Engineer: The target is known as Secreted protein: MKALVLFLCAFSTAAIADSQCGPFHLGTSEKNDGWARINGAKPESQKFTFLKAKDDYDNVKMQWMVPTNSPGHWYGMDYVKKDGKAILNVQLVQANMNAPRVYGTYDCKKVN
The starting nanobody is: QVQLVESGGGLVQPGGSLRLSCAASGFSSSSDNVINVGWFRQAPGQGLEAVAAINVEVGLTYYADSVKGRFTISRDNSKNTLYLQMNSLRAEDTAVYYCAAELSSSSSSGLYLDYWGQGTLVTVSS

A model of the two together, with the target as the first chain:
Amino acid sequence: MKALVLFLCAFSTAAIADSQCGPFHLGTSEKNDGWARINGAKPESQKFTFLKAKDDYDNVKMQWMVPTNSPGHWYGMDYVKKDGKAILNVQLVQANMNAPRVYGTYDCKKVN
Amino acid sequence: QVQLVESGGGLVQPGGSLRLSCAASGFSSSSDNVINVGWFRQAPGQGLEAVAAINVEVGLTYYADSVKGRFTISRDNSKNTLYLQMNSLRAEDTAVYYCAAELSSSSSSGLYLDYWGQGTLVTVSS
Repeated sequence: MKALVLFLCAFSTAAIADSQCGPFHLGTSEKNDGWARINGAKPESQKFTFLKAKDDYDNVKMQWMVPTNSPGHWYGMDYVKKDGKAILNVQLVQANMNAPRVYGTYDCKKVN
Repeated sequence: QVQLVESGGGLVQPGGSLRLSCAASGFSSSSDNVINVGWFRQAPGQGLEAVAAINVEVGLTYYADSVKGRFTISRDNSKNTLYLQMNSLRAEDTAVYYCAAELSSSSSSGLYLDYWGQGTLVTVSS
């Protein structure tokens, strides 16, 4: 599964780089390894989905699990682009499923 | 030793406002970074309810449906202080309010926030 997603990621990460979504900078690596960089961190998982038609990069979803600065905690992220306009939905993921789930939603802006 | 001390509770009429504060102290060096911090409440005869929480690193938030639009959680990073601004208060907001925190040095139990204050009483009554 992860290997198949990696083969598609080079094209998918071009759809998101470089963007600012609230406190999160979305970019790529210098080596262009097909993985996003979220505030410089490489996600532990990355999934790409076309929302309307294959190869319609104005309508896509990217899903990430990104390590935080605190062990045992991740940002669970949904990047959703519809008609070229993107939002990032973020939730803090941790082992305690009964704890309050902190979250945020951010408009994304392309940065040069 | 980490200590959390709530303040700002009291008696207020329906429709009124209060601001709760939670002062945190007693952190040791790098091992005691705050990860998440929040407000919980317990009404007489009821269970504990999560009211609002905030993630320290990036400011992700939680609000219970019963308080959305009326309560606002915020932090003052320079003072290690957590706030809960409570507006448009209702009788059902009457409870003891607790501040609680998750630290980077916390145990793997992970079921609860690890440190709790002693609580501050909020009474909403005419």

Analyst: Every structure and binding outcome we discuss is computed rather than measured.

Engineer: Numbering each chain sequentially, how does changing the binder's isoleucine 35 to alanine and alanine 53 to valine affect affinity?

Analyst: It probably lowers it sharply. Ile35 in CDR1 rests against target Ser70 and His73, while Ala53 in CDR2 grazes target Pro100 and Val102. The variant has no reliable predicted placement, perhaps from lost packing at 35 or crowding at 53.

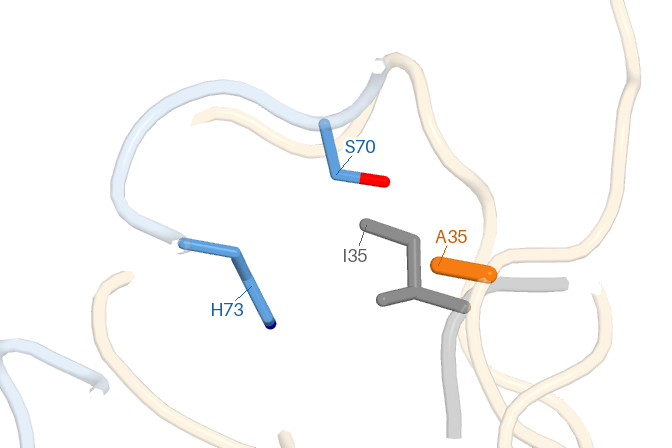
Isoleucine 35 to alanine beside target Ser70 and His73, with the old side chain gray, the new one orange and target residues blue. The close-ups each come from a single predicted structure, whose polar contacts are dashed; the text goes by what most predictions agree on, which may be fewer bonds.

Engineer: If the parent sequence acquires valine 58 to leucine, tyrosine 62 to phenylalanine and glutamate 102 to valine, which way does binding move?

Analyst: Far downward, most likely. Val58 in CDR2 sits against target Pro23, Phe24 and Tyr75, and Tyr62 lies along target Pro100, Arg101 and Val102. Glu102 in CDR3 hydrogen-bonds to target His73, which valine's side chain cannot do. No dependable complex emerges to show which change matters.

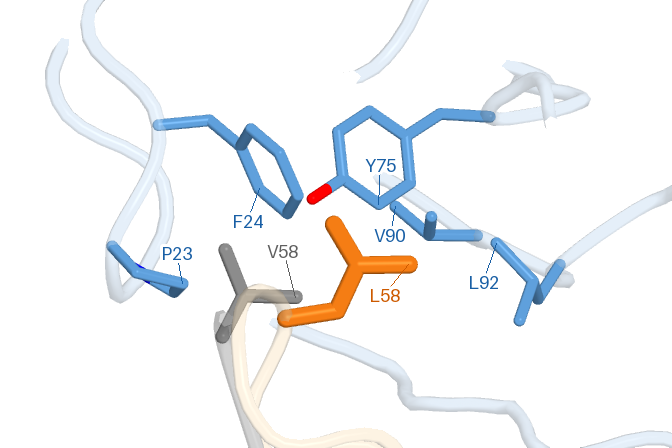
Valine 58 to leucine, overlaid on the parent's pose, near target Pro23, Phe24 and Tyr75.

Engineer: Is aspartate 32 to serine, with leucine 111 to glycine, expected to enhance or reduce affinity?

Analyst: It is expected to enhance it, so this becomes the parent sequence. Position 32 in CDR1 has no consistent target contact either way, and 111 in CDR3 only brushes target Asn96 before and after. These contacts don't explain the gain.

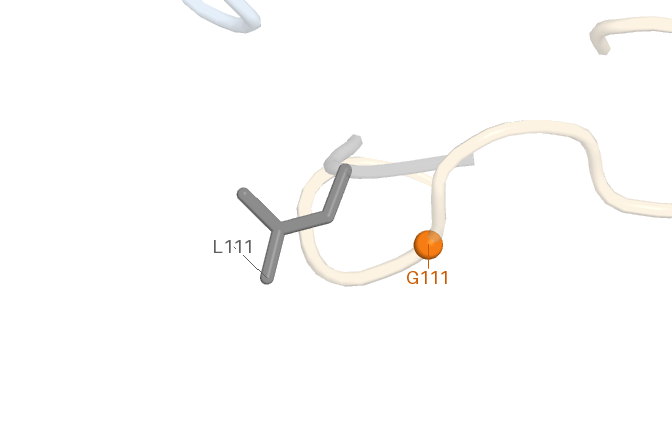
Leucine 111 to glycine, with the earlier binder overlaid on the variant's pose.

Engineer: Is the variant with glutamate 57 to aspartate and glutamate 102 to isoleucine worse at binding?

Analyst: Yes, it is predicted to be much worse, with no trustworthy placement. Glu57 in CDR2 hydrogen-bonds to target Asn69 and Tyr75, and Glu102 to target His73 and Gln94. Aspartate may be too short to reach, and isoleucine has no polar side-chain group.

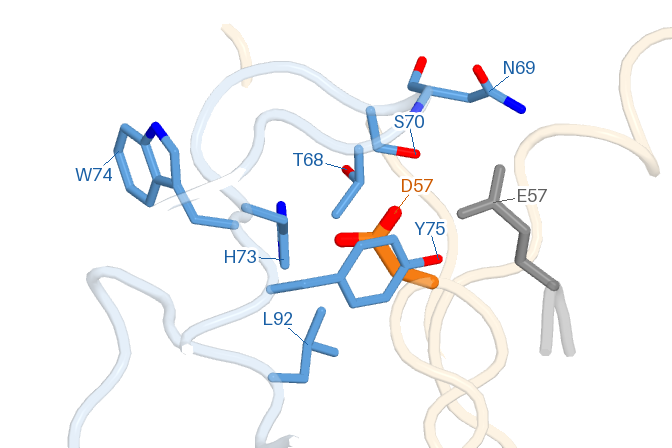
Glutamate 57 to aspartate, overlaid on the parent's pose, near target Asn69 and Tyr75.

Engineer: Do serine 29 to leucine and isoleucine 35 to leucine make a stronger binder?

Analyst: Yes, stronger in the prediction, and both carry forward. Position 29 in CDR1 stays off the interface. Leu35 keeps target His73 and trades Ser70 for Leu92, plausibly a better hydrophobic partner. Binder Ser32 now meets target Asn69 and forms a backbone hydrogen bond to Ser70. Glu57 gains packing against target Tyr75 but loses a hydrogen bond to Asn69, and Glu102 loses its bonds to target His73 and Gln94. Neither substitution earns sole credit.

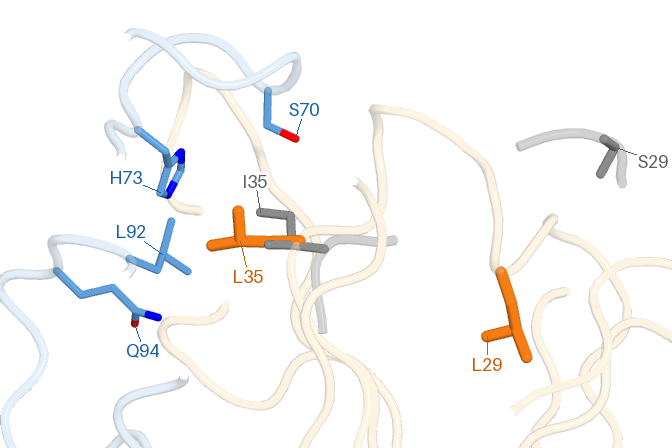
Isoleucine 35 to leucine and serine 29 to leucine, with target Ser70, His73 and Leu92.

Engineer: How do valine 58 to leucine, threonine 61 to lysine and tyrosine 62 to isoleucine change affinity?

Analyst: They probably lower it greatly, leaving the binding geometry uncertain. Thr61 pairs backbone to backbone with the target strand at Tyr103. Lysine could keep that bond in principle, but threonine favors extended backbones, and reshaping the packing residues at 58 and 62 may also disturb the pairing.

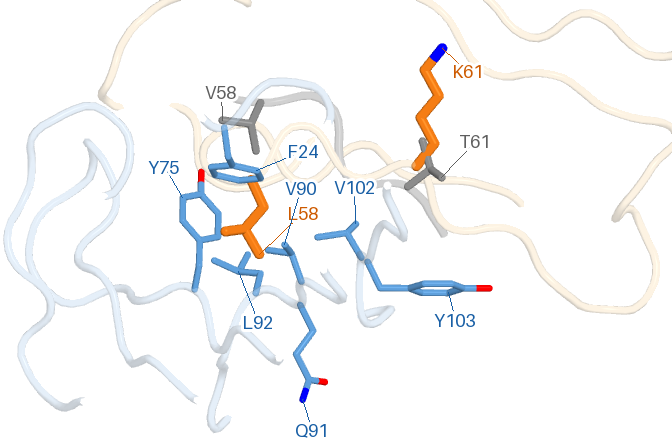
Valine 58 to leucine and threonine 61 to lysine, overlaid on the parent's pose, near target Phe24, Tyr75 and Tyr103.

Engineer: Suppose we take asparagine 36 to aspartate, tyrosine 112 to asparagine and leucine 113 to phenylalanine. Where does binding go?

Analyst: Steeply downward, most likely. Asn36 in CDR1 only skims target Leu92, Gln94 and Val102, whereas Asp36 forms a salt bridge with target Arg101 and a hydrogen bond to Tyr103. In CDR3, position 112 moves its light contact from target Asn96 to Arg101, which Phe113 also meets. But the binder shifts, and its framework Phe40 leaves target Pro100. The new contacts may come at the expense of overall fit.

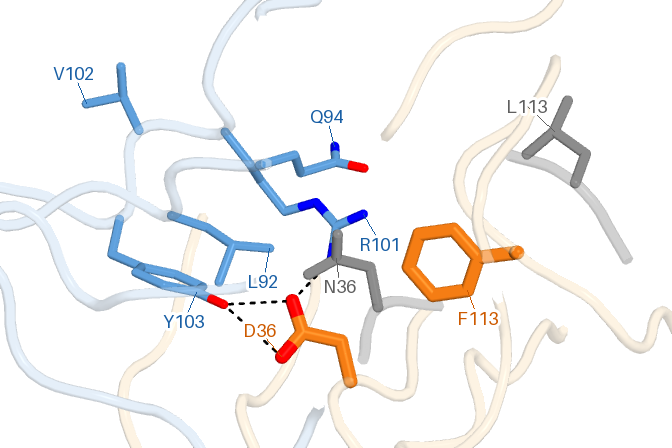
Asparagine 36 to aspartate and leucine 113 to phenylalanine, with target Arg101 and Tyr103.

Engineer: Are serine 32 to threonine, asparagine 55 to tyrosine and tyrosine 62 to phenylalanine together affinity-enhancing or affinity-reducing?

Analyst: They are expected to be strongly reducing. Phe62 keeps the same neighbors. Tyr55 in CDR2 exchanges asparagine's hydrogen bond to target Tyr75 for one to Thr68 and packs more widely. However, position 32 disengages, Leu35 leaves target His73 and Leu92, and Ala53 leaves target Pro100. The large ring at 55 may displace CDR1.

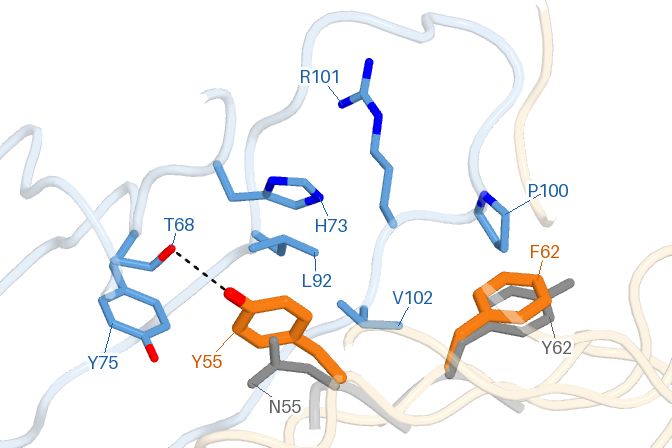
Asparagine 55 to tyrosine and tyrosine 62 to phenylalanine, with target Thr68, Tyr75 and Val102.

Engineer: Does serine 32 to asparagine, with threonine 61 to tryptophan, bind worse than the parent sequence?

Analyst: Yes, far worse as modelled, without a convincing complex. Both original residues make backbone hydrogen bonds, Ser32 to target Ser70 and Thr61 to target Tyr103. Larger side chains might obstruct such close approaches.

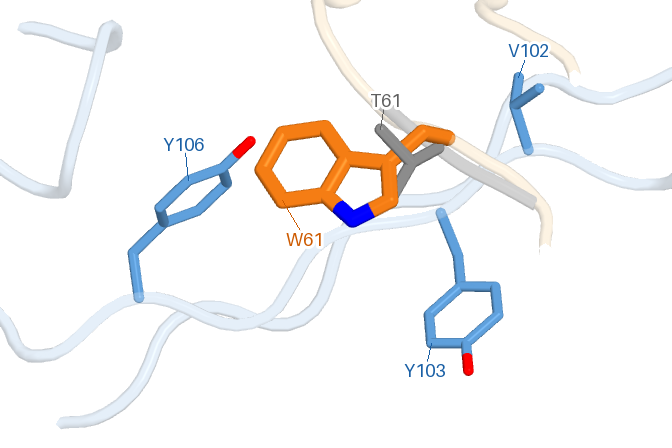
Threonine 61 to tryptophan, overlaid on the parent's pose, near target Val102, Tyr103 and Tyr106.

Engineer: Is the variant with glutamate 57 to glutamine, valine 58 to phenylalanine and tyrosine 112 to isoleucine a stronger binder?

Analyst: No, it is predicted to be much weaker and cannot be placed reliably. Glu57 accepts hydrogen bonds from target Tyr75 and the Asn69 backbone, which neutral glutamine may do less well. Phenylalanine may overfill valine's space by target Phe24. Tyr112 has only a glancing contact with target Asn96 to lose.

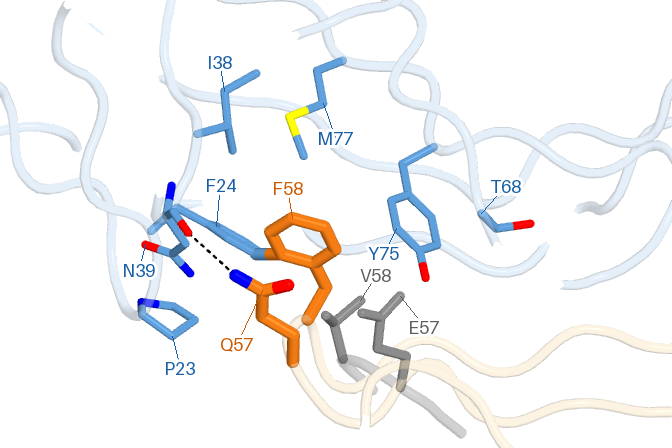
Valine 58 to phenylalanine and glutamate 57 to glutamine, with target Pro23, Phe24 and Tyr75.

Engineer: What does glutamate 57 to glutamine do to affinity alongside tyrosine 62 to valine?

Analyst: It probably falls a long way, and no clear binding mode appears. The charge beside target Asn69 and Tyr75 goes again, and valine is presumably too small to replace a ring spanning target Pro100 through Val102.

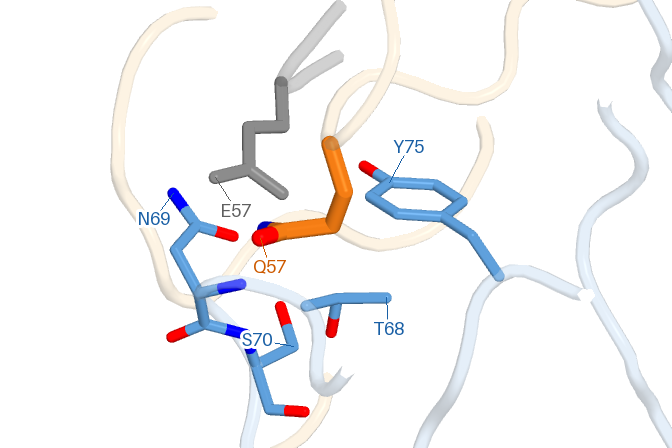
Glutamate 57 to glutamine, overlaid on the parent's pose, near target Asn69 and Tyr75.

Engineer: With serine 32 to asparagine, asparagine 36 to phenylalanine and valine 58 to leucine, which direction would binding move?

Analyst: Sharply downward, most likely. All three add bulk, respectively by the target's Asn69 loop, near its Leu92 and against its Phe24. Crowding is plausible, though the complex is too uncertain to confirm it.

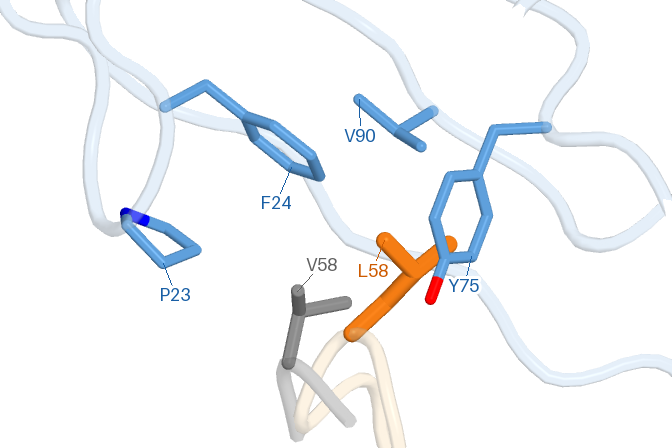
Valine 58 to leucine, overlaid on the parent's pose, near target Phe24, Tyr75 and Val90.

Engineer: Should isoleucine 54 to tyrosine plus tyrosine 112 to methionine enhance or reduce affinity?

Analyst: A large reduction is expected, with no credible docking arrangement. Ile54 in CDR2 only grazes target Val102, as Tyr112 does target Asn96, so direct contacts leave this drop unexplained.

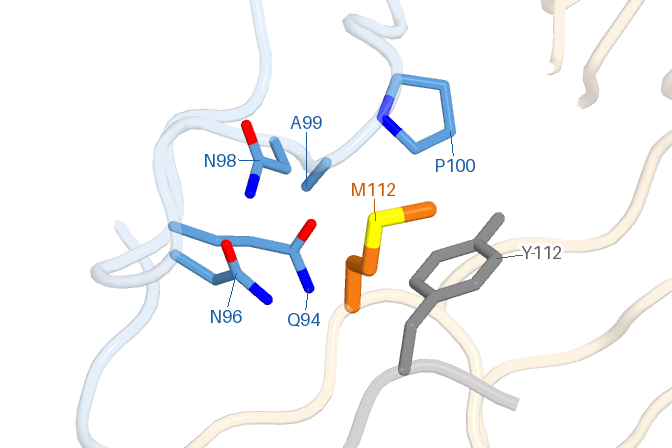
Tyrosine 112 to methionine, with target Gln94, Asn96 and Asn98.

Engineer: Is binding worse with leucine 35 to tyrosine, leucine 60 to isoleucine and serine 104 to threonine?

Analyst: Yes, it is computed to be far worse, with placement unresolved. Leu60 in CDR2 nestles among target Tyr75, Val90, Leu92, Val102, Tyr103 and Tyr106. Isoleucine branches nearer the backbone and may suit this hydrophobic patch poorly. Enlarging Leu35 beside target His73, or CDR3's Ser104 beside target Ser70, could also contribute.

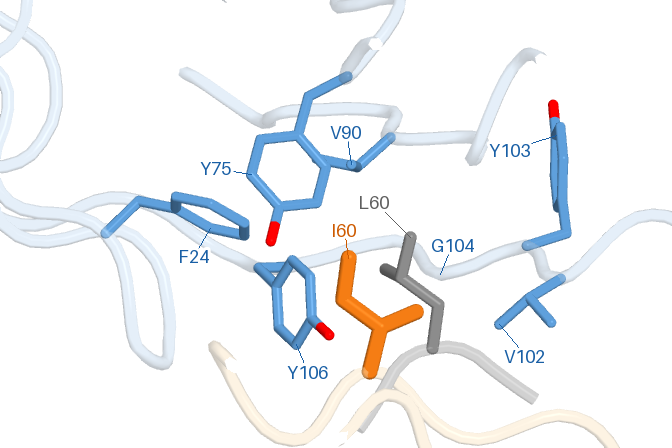
Leucine 60 to isoleucine, with target Tyr75, Val90, Val102 and Tyr106.

Engineer: Do valine 58 to alanine and leucine 60 to phenylalanine give a stronger binder?

Analyst: No, a far weaker one by prediction, with no settled orientation. Alanine may leave a gap against target Pro23 and Phe24, while a rigid ring may not fit Leu60's niche. Shrinking one side chain apparently doesn't compensate for enlarging the other.

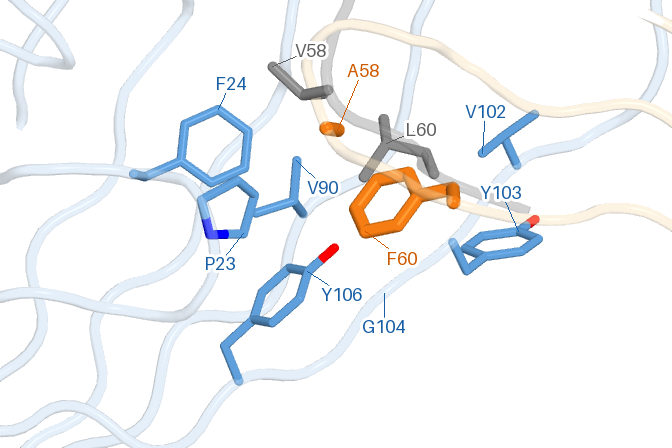
Leucine 60 to phenylalanine and valine 58 to alanine, with target Phe24, Val90 and Tyr106.

Engineer: How do glutamate 102 to asparagine and tyrosine 112 to glutamine change affinity?

Analyst: They probably lower it severely, and the modelled complex is unreliable. In this parent sequence, Glu102 merely brushes target Gln94, and Tyr112 target Asn96. Such light contacts don't account for the loss.

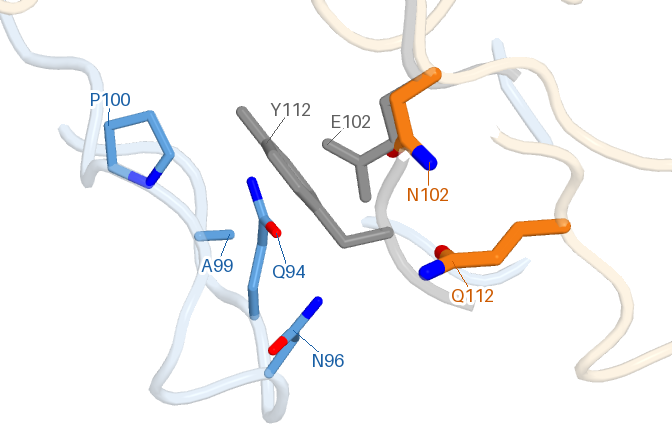
Tyrosine 112 to glutamine and glutamate 102 to asparagine, overlaid on the parent's pose, near target Gln94 and Asn96.

Engineer: If the parent sequence acquires serine 32 to threonine, asparagine 36 to leucine and tyrosine 112 to glutamine, where does binding move?

Analyst: Upward, most likely, and all three carry forward. Thr32 preserves serine's contacts with target Asn69 and Ser70. Leu36 lightly touches target Leu92, Gln94 and Pro100, a largely nonpolar setting that may suit it, and Gln112 skims target Asn96 and Asn98. Binder Glu102 regains its hydrogen bond to target Gln94, and Gly110 gains a backbone bond to target Asn98. Thr32 and Gln112 also appear in poorer variants, so their companions there may be responsible.

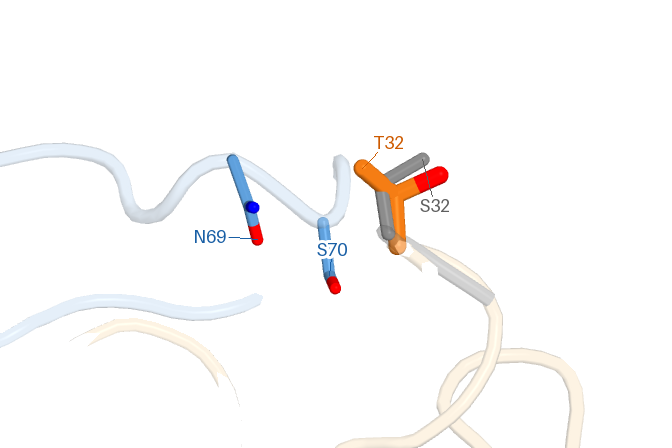
Serine 32 to threonine, with target Asn69 and Ser70.

Engineer: Is isoleucine 54 to tyrosine, combined with leucine 60 to phenylalanine, affinity-enhancing or affinity-reducing?

Analyst: It is expected to be heavily reducing, with no well-defined complex. Ile54 still just reaches target Val102, and Leu60 now touches target Gln91 as well as its hydrophobic patch. Two aromatic rings may be more than CDR2 can accommodate here.

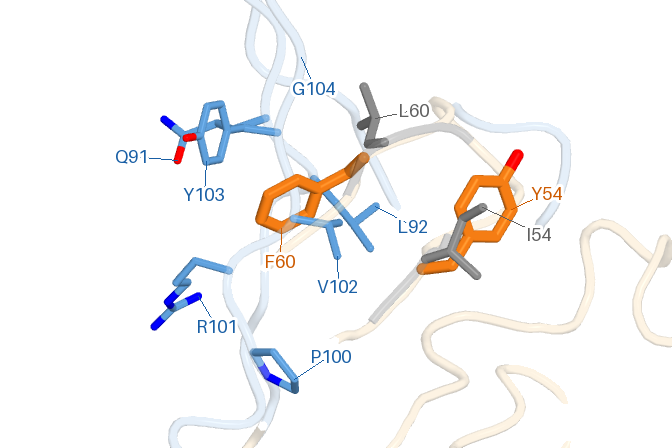
Leucine 60 to phenylalanine and isoleucine 54 to tyrosine, overlaid on the parent's pose, near target Leu92, Val102 and Tyr103.

Engineer: Is the variant with leucine 36 to proline, serine 109 to threonine and glycine 110 to leucine a stronger binder?

Analyst: No, it is modelled as much weaker. Pro36 rests against target Leu92, but Leu35 loses that contact and Thr32 releases target Asn69 and Ser70. In CDR3, position 109 loses its light contacts around target Asn96, and 110 its backbone bond to target Asn98. Adding proline and removing glycine both restrict the backbone, which may reshape these loops.

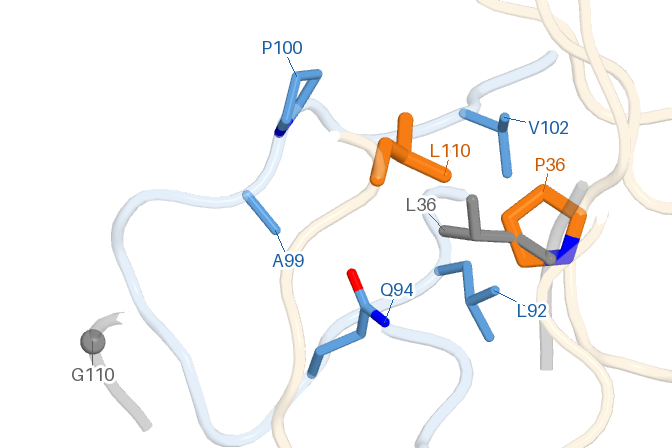
Leucine 36 to proline and glycine 110 to leucine, with target Leu92, Gln94 and Pro100.

Engineer: Which variant ranks highest overall?

Analyst: The one carrying Leu29, Thr32, Leu35, Leu36, Gly111 and Gln112. It is predicted to bind far better than the start, with a confidently modelled interface.
Its sequence is: QVQLVESGGGLVQPGGSLRLSCAASGFSLSSTNVLLVGWFRQAPGQGLEAVAAINVEVGLTYYADSVKGRFTISRDNSKNTLYLQMNSLRAEDTAVYYCAAELSSSSSSGGQLDYWGQGTLVTVSS

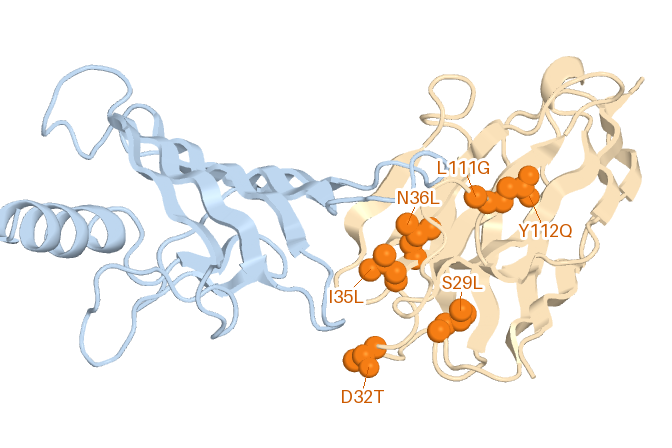
The whole final complex, with the target pale blue, the binder pale orange and side chains that differ from the start as orange spheres.

Engineer: What does this target want from a binder?

Analyst: The predictions favor an interface centered on CDR2. Leu60 supplies an aliphatic side chain for the target's hydrophobic patch around Val90 and Leu92, with compact Val58 against target Phe24. Thr61 pairs with the target's Tyr103 backbone, and aromatic Tyr62 covers target Pro100 through Val102. Acidic Glu57 and small, polar Asn55 hydrogen-bond to target Tyr75, while framework Phe40 and Ala50 meet target Pro100.

Around that center, they favor serine or threonine at binder position 32 for the target's Asn69 loop, leucines at 35 and 36, glutamate at 102 for target Gln94, and glycines at 110 and 111, whose backbones reach target Asn98.

They disfavor variants that resize binder positions 58 or 60, shorten or neutralize Glu57, replace Glu102, put large rings at 54, 55 or 61, or restrict the backbone at 36 and 110. Every variant combines substitutions, so these individual preferences are inferences. Still, every variant altering CDR2 is predicted to bind far worse, and the gains all come with changes in CDR1 or CDR3.